# Mutating a minibinder against an OsmC-like protein

Target, an OsmC-like protein: MTIRVRQNAPGTLQFTATAEGHELPLDMPRPQGQGPDPHDYFDTSLGGCKAMTVMLYAQRKEIPLESVDVDVVRDAGEERKGIYRLTAKLTLHGPLSDAQIDELFSVAEKCPVHKLMTAVDVQVSTLVVRPA

Starting minibinder: GKSRDEVRRELARALREALREHGGEMSPALRALYEEIAERLASGDSRRLFRQQRGVLEQFVSRIPNSSFAREYRRLFN

Every structure and outcome here reflects how a prediction model saw the interface, and none was measured at the bench.

## p.Val56Leu + p.Gln59Arg

In the binder's third helix, Val56 rested on target Thr87, while Gln59 lay against target Arg85 and hydrogen-bonded to Thr87 and the Leu86 backbone. Computed binding went down sharply, leaving the starting design as the incumbent. The mutant could not be placed reliably. Larger side chains may have crowded this strand or disrupted its hydrogen bonds.

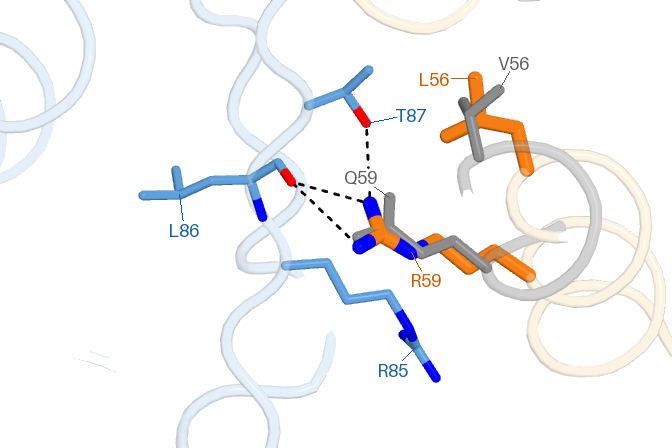
p.Val56Leu and p.Gln59Arg, with old side chains gray, new ones orange, and target Arg85, Leu86 and Thr87 blue. Each close-up shows one of several predicted models, with close polar atoms joined by dashes; a bond that most other predictions lack is treated as absent in the text.

## p.Gln52Arg + p.Ser62Arg

Binder Gln52 hydrogen-bonded to target Asp102 and touched Phe105; binder Ser62 hydrogen-bonded to target Arg85. With both replaced, computed binding went down. Arg52 formed a salt bridge with Asp102 and traded Phe105 for target Ile101, while Arg62 only grazed Arg85. The new charge pair apparently did not repay the lost contacts.

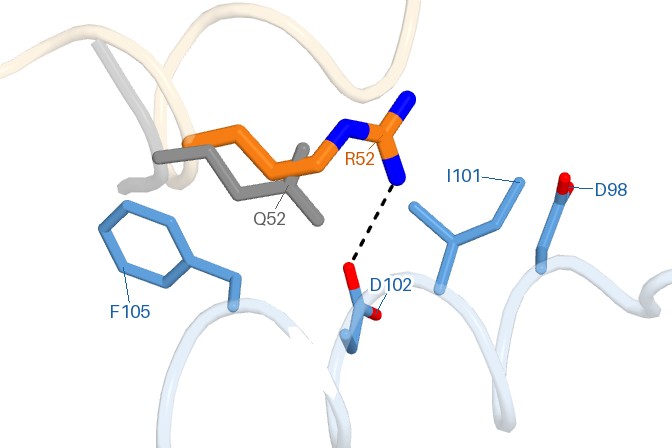
p.Gln52Arg beside target Asp98, Ile101, Asp102 and Phe105.

## p.Gln53Ile + p.Val56Pro

Binder Gln53 had no lasting target contact, and Val56 touched target Thr87. Computed binding went up, and this mutant became the incumbent. Ile53 remained unengaged and Pro56 still touched Thr87, but binder Arg51 now leaned on target Phe105 and hydrogen-bonded to Ser106. Proline can bend a helix and may have repositioned this one, although neither mutation was tested alone.

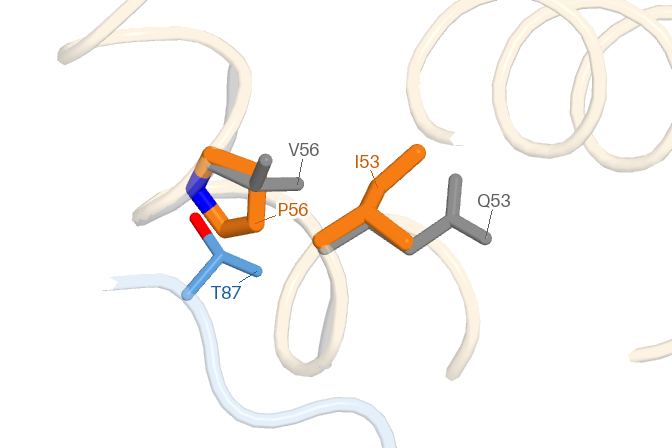
p.Gln53Ile and p.Val56Pro with target Thr87.

## p.Ile53Leu + p.Ile64Phe

Neither binder Ile53, in the third helix, nor Ile64, in a loop, consistently reached the target. The pair sent computed binding up and was carried forward. Leu53 and Phe64 made no stable target contacts either, so the contacts did not explain the gain.

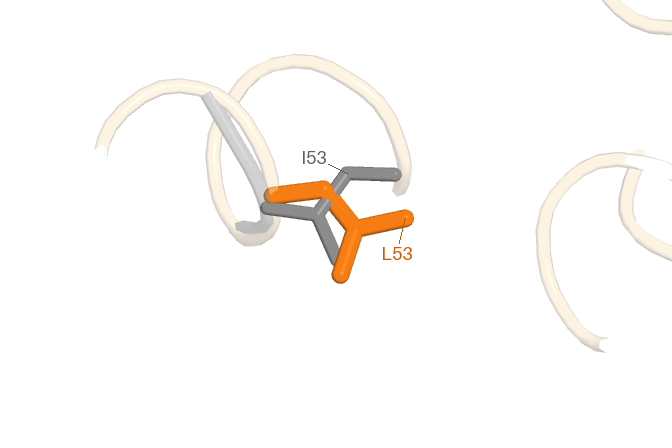
p.Ile53Leu, with no target residue near enough to draw.

## p.Leu30Tyr + p.Arg48Met

Leu30, in the binder's second helix, sat against target Val73 and Asp75; Arg48, in its third, met target Asp102. Computed binding went down. Tyr30 kept both neighbours, whereas Met48 lost hold of the target. Either the bulkier ring or the missing contact could have been responsible.

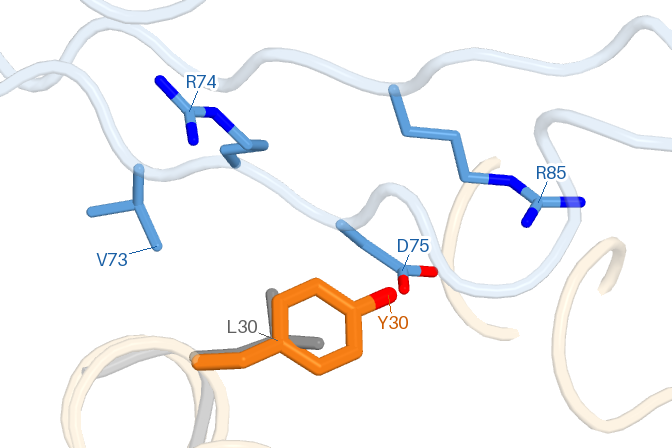
p.Leu30Tyr near target Val73, Arg74, Asp75 and Arg85.

## p.Leu33Tyr + p.Arg48Lys

Binder Leu33 nestled against target strand residues Val73 and Thr87, and binder Arg48 touched target Asp102. Computed binding went far down, and no dependable arrangement of the complex emerged. Tyrosine may have been too large for the leucine's space, though a contribution from Lys48 could not be excluded.

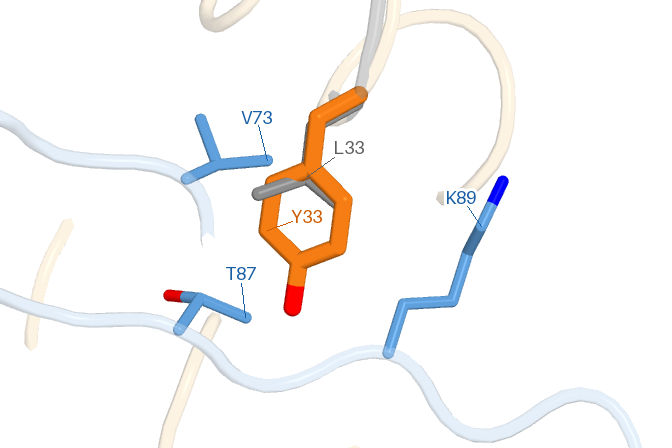
p.Leu33Tyr, overlaid on the incumbent's pose, with target Val73, Thr87 and Lys89.

## p.Arg48Phe

Binder Arg48, which lay against target Asp102, was mutated alone. Computed binding went up, and Phe48 joined the incumbent. Its ring covered Asp98, Ala99 and Asp102 on the target helix. Despite the patch's acidity, broad, flat packing seemed more useful here than a positive charge that had formed no salt bridge.

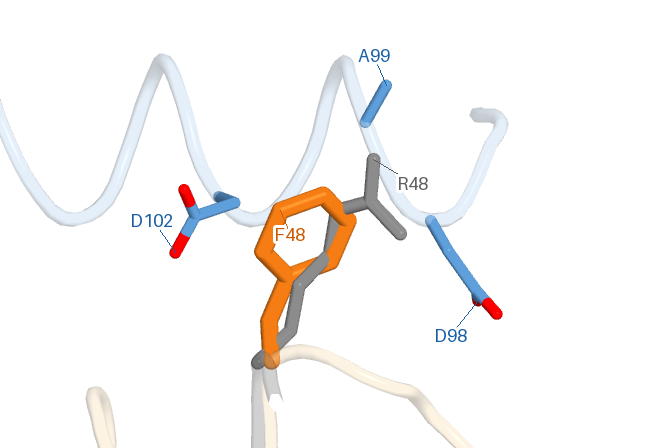
p.Arg48Phe beside target Asp98, Ala99 and Asp102.

## p.Arg51Leu

Binder Arg51 stretched along target Asp102 and Phe105, salt-bridging the former and hydrogen-bonding to Ser106. Leucine brought computed binding down. It merely brushed Phe105, and the loss of a like-charge approach between binder Asp45 and target Asp98 did not compensate. This position probably needed arginine's reach and charged tip.

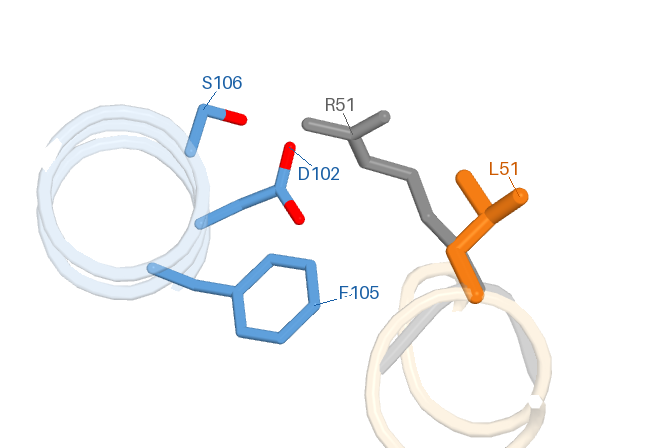
p.Arg51Leu with target Asp102, Phe105 and Ser106.

## p.Gln52Arg + p.Ser62Glu

The incumbent's Gln52 engaged target Asp102 and Phe105, and its Ser62 hydrogen-bonded to target Arg85. Computed binding went down steeply, even though Arg52 salt-bridged Asp102 and Glu62 salt-bridged Arg85. Arg52 also reached target Ile101 and the Asp98 backbone but left Phe105, and binder Phe48 slipped off target Ala99. Disturbed packing may have outweighed the added charge pairs.

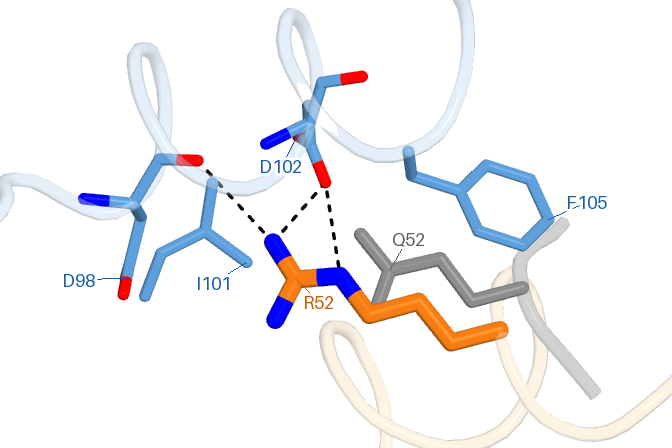
p.Gln52Arg among target Asp98, Ile101, Asp102 and Phe105.

## p.Gln59Thr + p.Ser62Thr

Binder Gln59 hydrogen-bonded to target Thr87 and the Leu86 backbone, and both it and binder Ser62 contacted target Arg85. For this mutant, computed binding went down. Thr62 hydrogen-bonded to Arg85 and binder Leu33 gained target Lys89, but Thr59 kept only its packing against Arg85. Threonine was probably too short to reproduce glutamine's bonds to the strand.

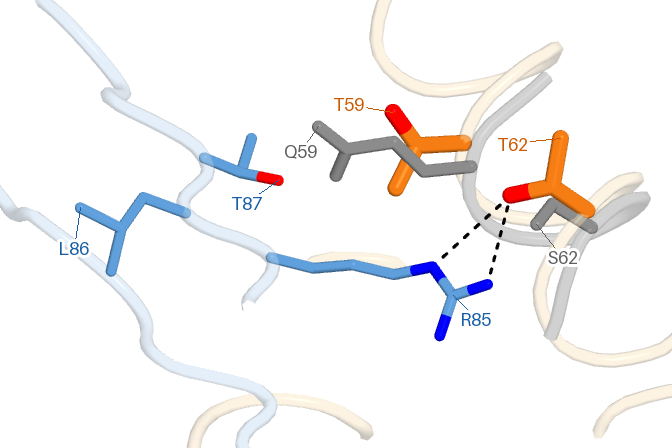
p.Gln59Thr and p.Ser62Thr along target Arg85, Leu86 and Thr87.

## p.Glu36Trp + p.Arg51Met

Glu36, in the binder's second helix, salt-bridged target Lys89, while binder Arg51 engaged target Asp102, Phe105 and Ser106. Computed binding went down by a wide margin. Trp36 touched Lys89 without pairing charges, Met51 made no persistent contact, and binder Phe48 lost target Ala99. Removing salt bridges from both helices likely compounded the damage.

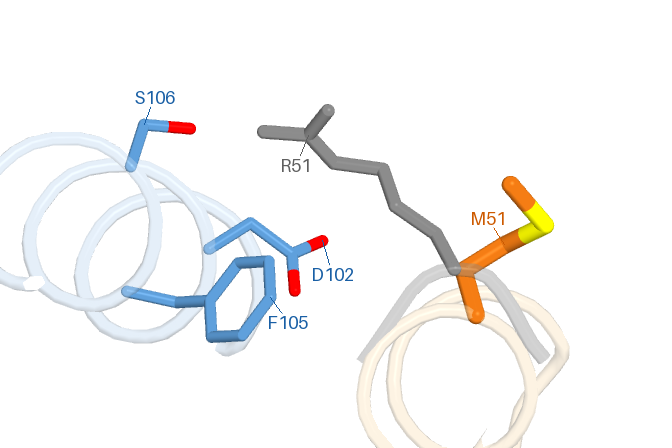
p.Arg51Met near target Asp102, Phe105 and Ser106.

## p.Phe48Arg + p.Ser62Asp

Binder Phe48 covered target Asp98, Ala99 and Asp102, and binder Ser62 bonded to target Arg85. Together the mutations took computed binding down. Arg48 touched only Asp98, while Asp62 salt-bridged Arg85 but approached the target's similarly charged Glu78. Giving up the ring plausibly explained the decline, perhaps with added repulsion.

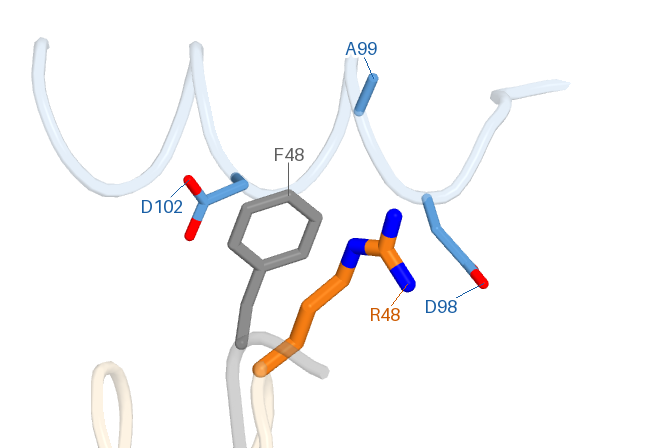
p.Phe48Arg with target Asp98, Ala99 and Asp102.

## p.Glu36Gln

Binder Glu36 lay against target Lys89 in a salt bridge. With its neutral counterpart, computed binding stayed about level, and the incumbent was retained. Gln36 hydrogen-bonded to Lys89, and binder Asp45 no longer sat near target Asp98. A polar partner for the lysine appeared sufficient.

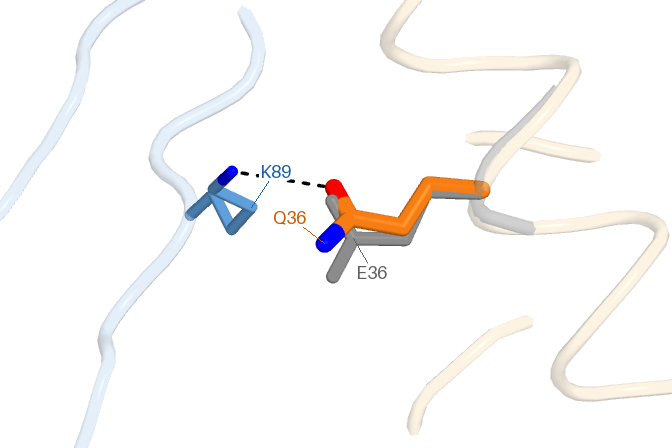
p.Glu36Gln beside target Lys89.

## p.Gln52Arg

Binder Gln52, the partner of target Asp102 and Phe105, was now changed by itself. Computed binding went down. Arg52 salt-bridged Asp102 and touched target Ile101 and Phe105, but binder Phe48 lost target Ala99 and binder Arg51 lost target Ser106. The longer side chain seemed to unsettle its neighbours. The drop was smaller than with p.Gln52Arg + p.Ser62Glu, suggesting that Glu62 had added a cost in that pair.

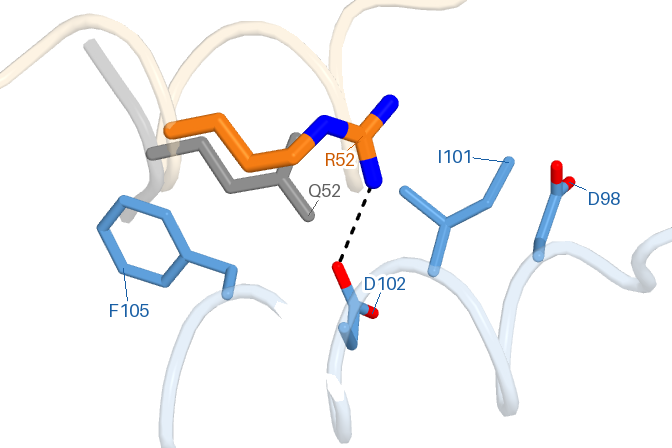
p.Gln52Arg with target Asp98, Ile101, Asp102 and Phe105.

## p.Glu36Tyr + p.Arg63Ile

Binder Glu36 paired with target Lys89; binder Arg63 salt-bridged target Asp75 and lay against Glu78 and the like-charged Arg85. Computed binding went down heavily. Tyr36 still touched Lys89 and Ile63 touched Arg85, but both salt bridges and the Glu78 contact vanished. Those losses probably mattered, though each mutation's share remained unresolved.

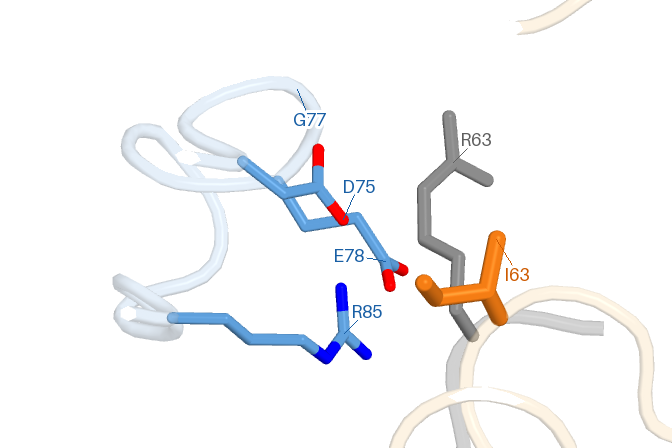
p.Arg63Ile near target Asp75, Gly77, Glu78 and Arg85.

## p.Ser62Gln

Binder Ser62 offered a hydrogen bond to target Arg85. Glutamine left computed binding essentially unchanged and was not adopted. Gln62 preserved the bond and added packing against Arg85, suggesting room for a longer neutral side chain but little benefit from it.

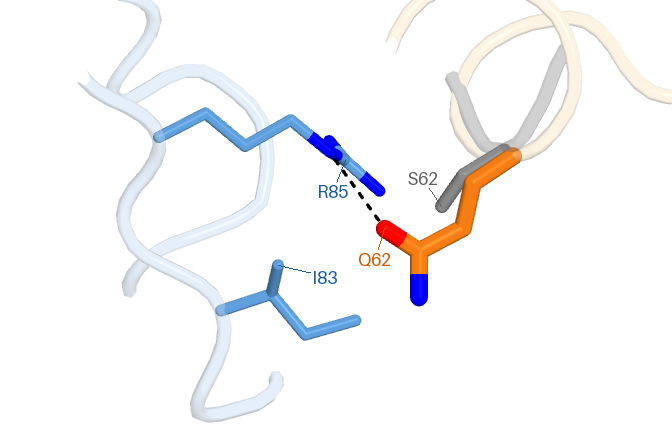
p.Ser62Gln beside target Ile83 and Arg85.

## The resulting design

The best design was the incumbent established by p.Arg48Phe. Relative to the start, it carried p.Arg48Phe + p.Gln53Leu + p.Val56Pro + p.Ile64Phe, and its computed binding had gone up greatly, with a confidently predicted interface.

Final sequence: GKSRDEVRRELARALREALREHGGEMSPALRALYEEIAERLASGDSRFLFRQLRGPLEQFVSRFPNSSFAREYRRLFN

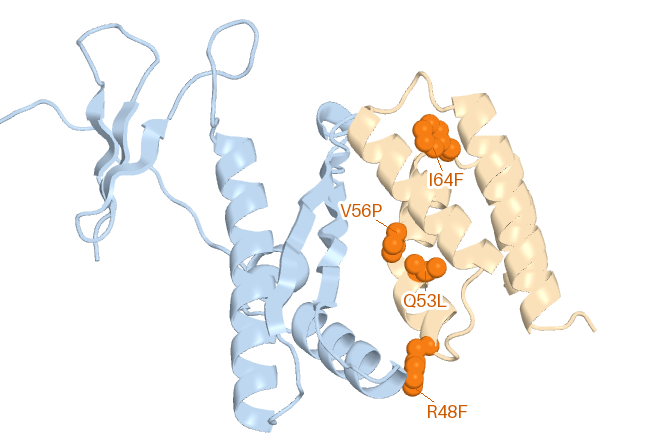
The whole final complex, with the target pale blue, the binder pale orange and side chains that differ from the start as orange spheres.

## What the predictions favored

Against the target helix, the predictions favored an aromatic ring at binder position 48, covering target Asp98, Ala99 and Asp102. They preferred arginine at 51, reaching target Asp102, Phe105 and Ser106, and glutamine over arginine at 52.

Against the target strands, the favored binder kept Leu30 and Leu33 on target Val73, Gln59 bonded to target Leu86 and Thr87, and Arg63 paired with target Asp75, although these were probed only in double mutants. Binder position 36 accepted glutamate or glutamine opposite target Lys89, and position 62 accepted serine or glutamine opposite target Arg85. Binder Leu53, Pro56 and Phe64 arrived in favorable pairs but made no steady contact in the final complex, so any benefit was probably indirect.

The predictions argued against swapping the binder's polar contacts for hydrophobic side chains and, less certainly, against tyrosine at 30 or 33 and charge at 62. They did not reward new salt bridges that came at the expense of neighbouring packing and hydrogen bonds.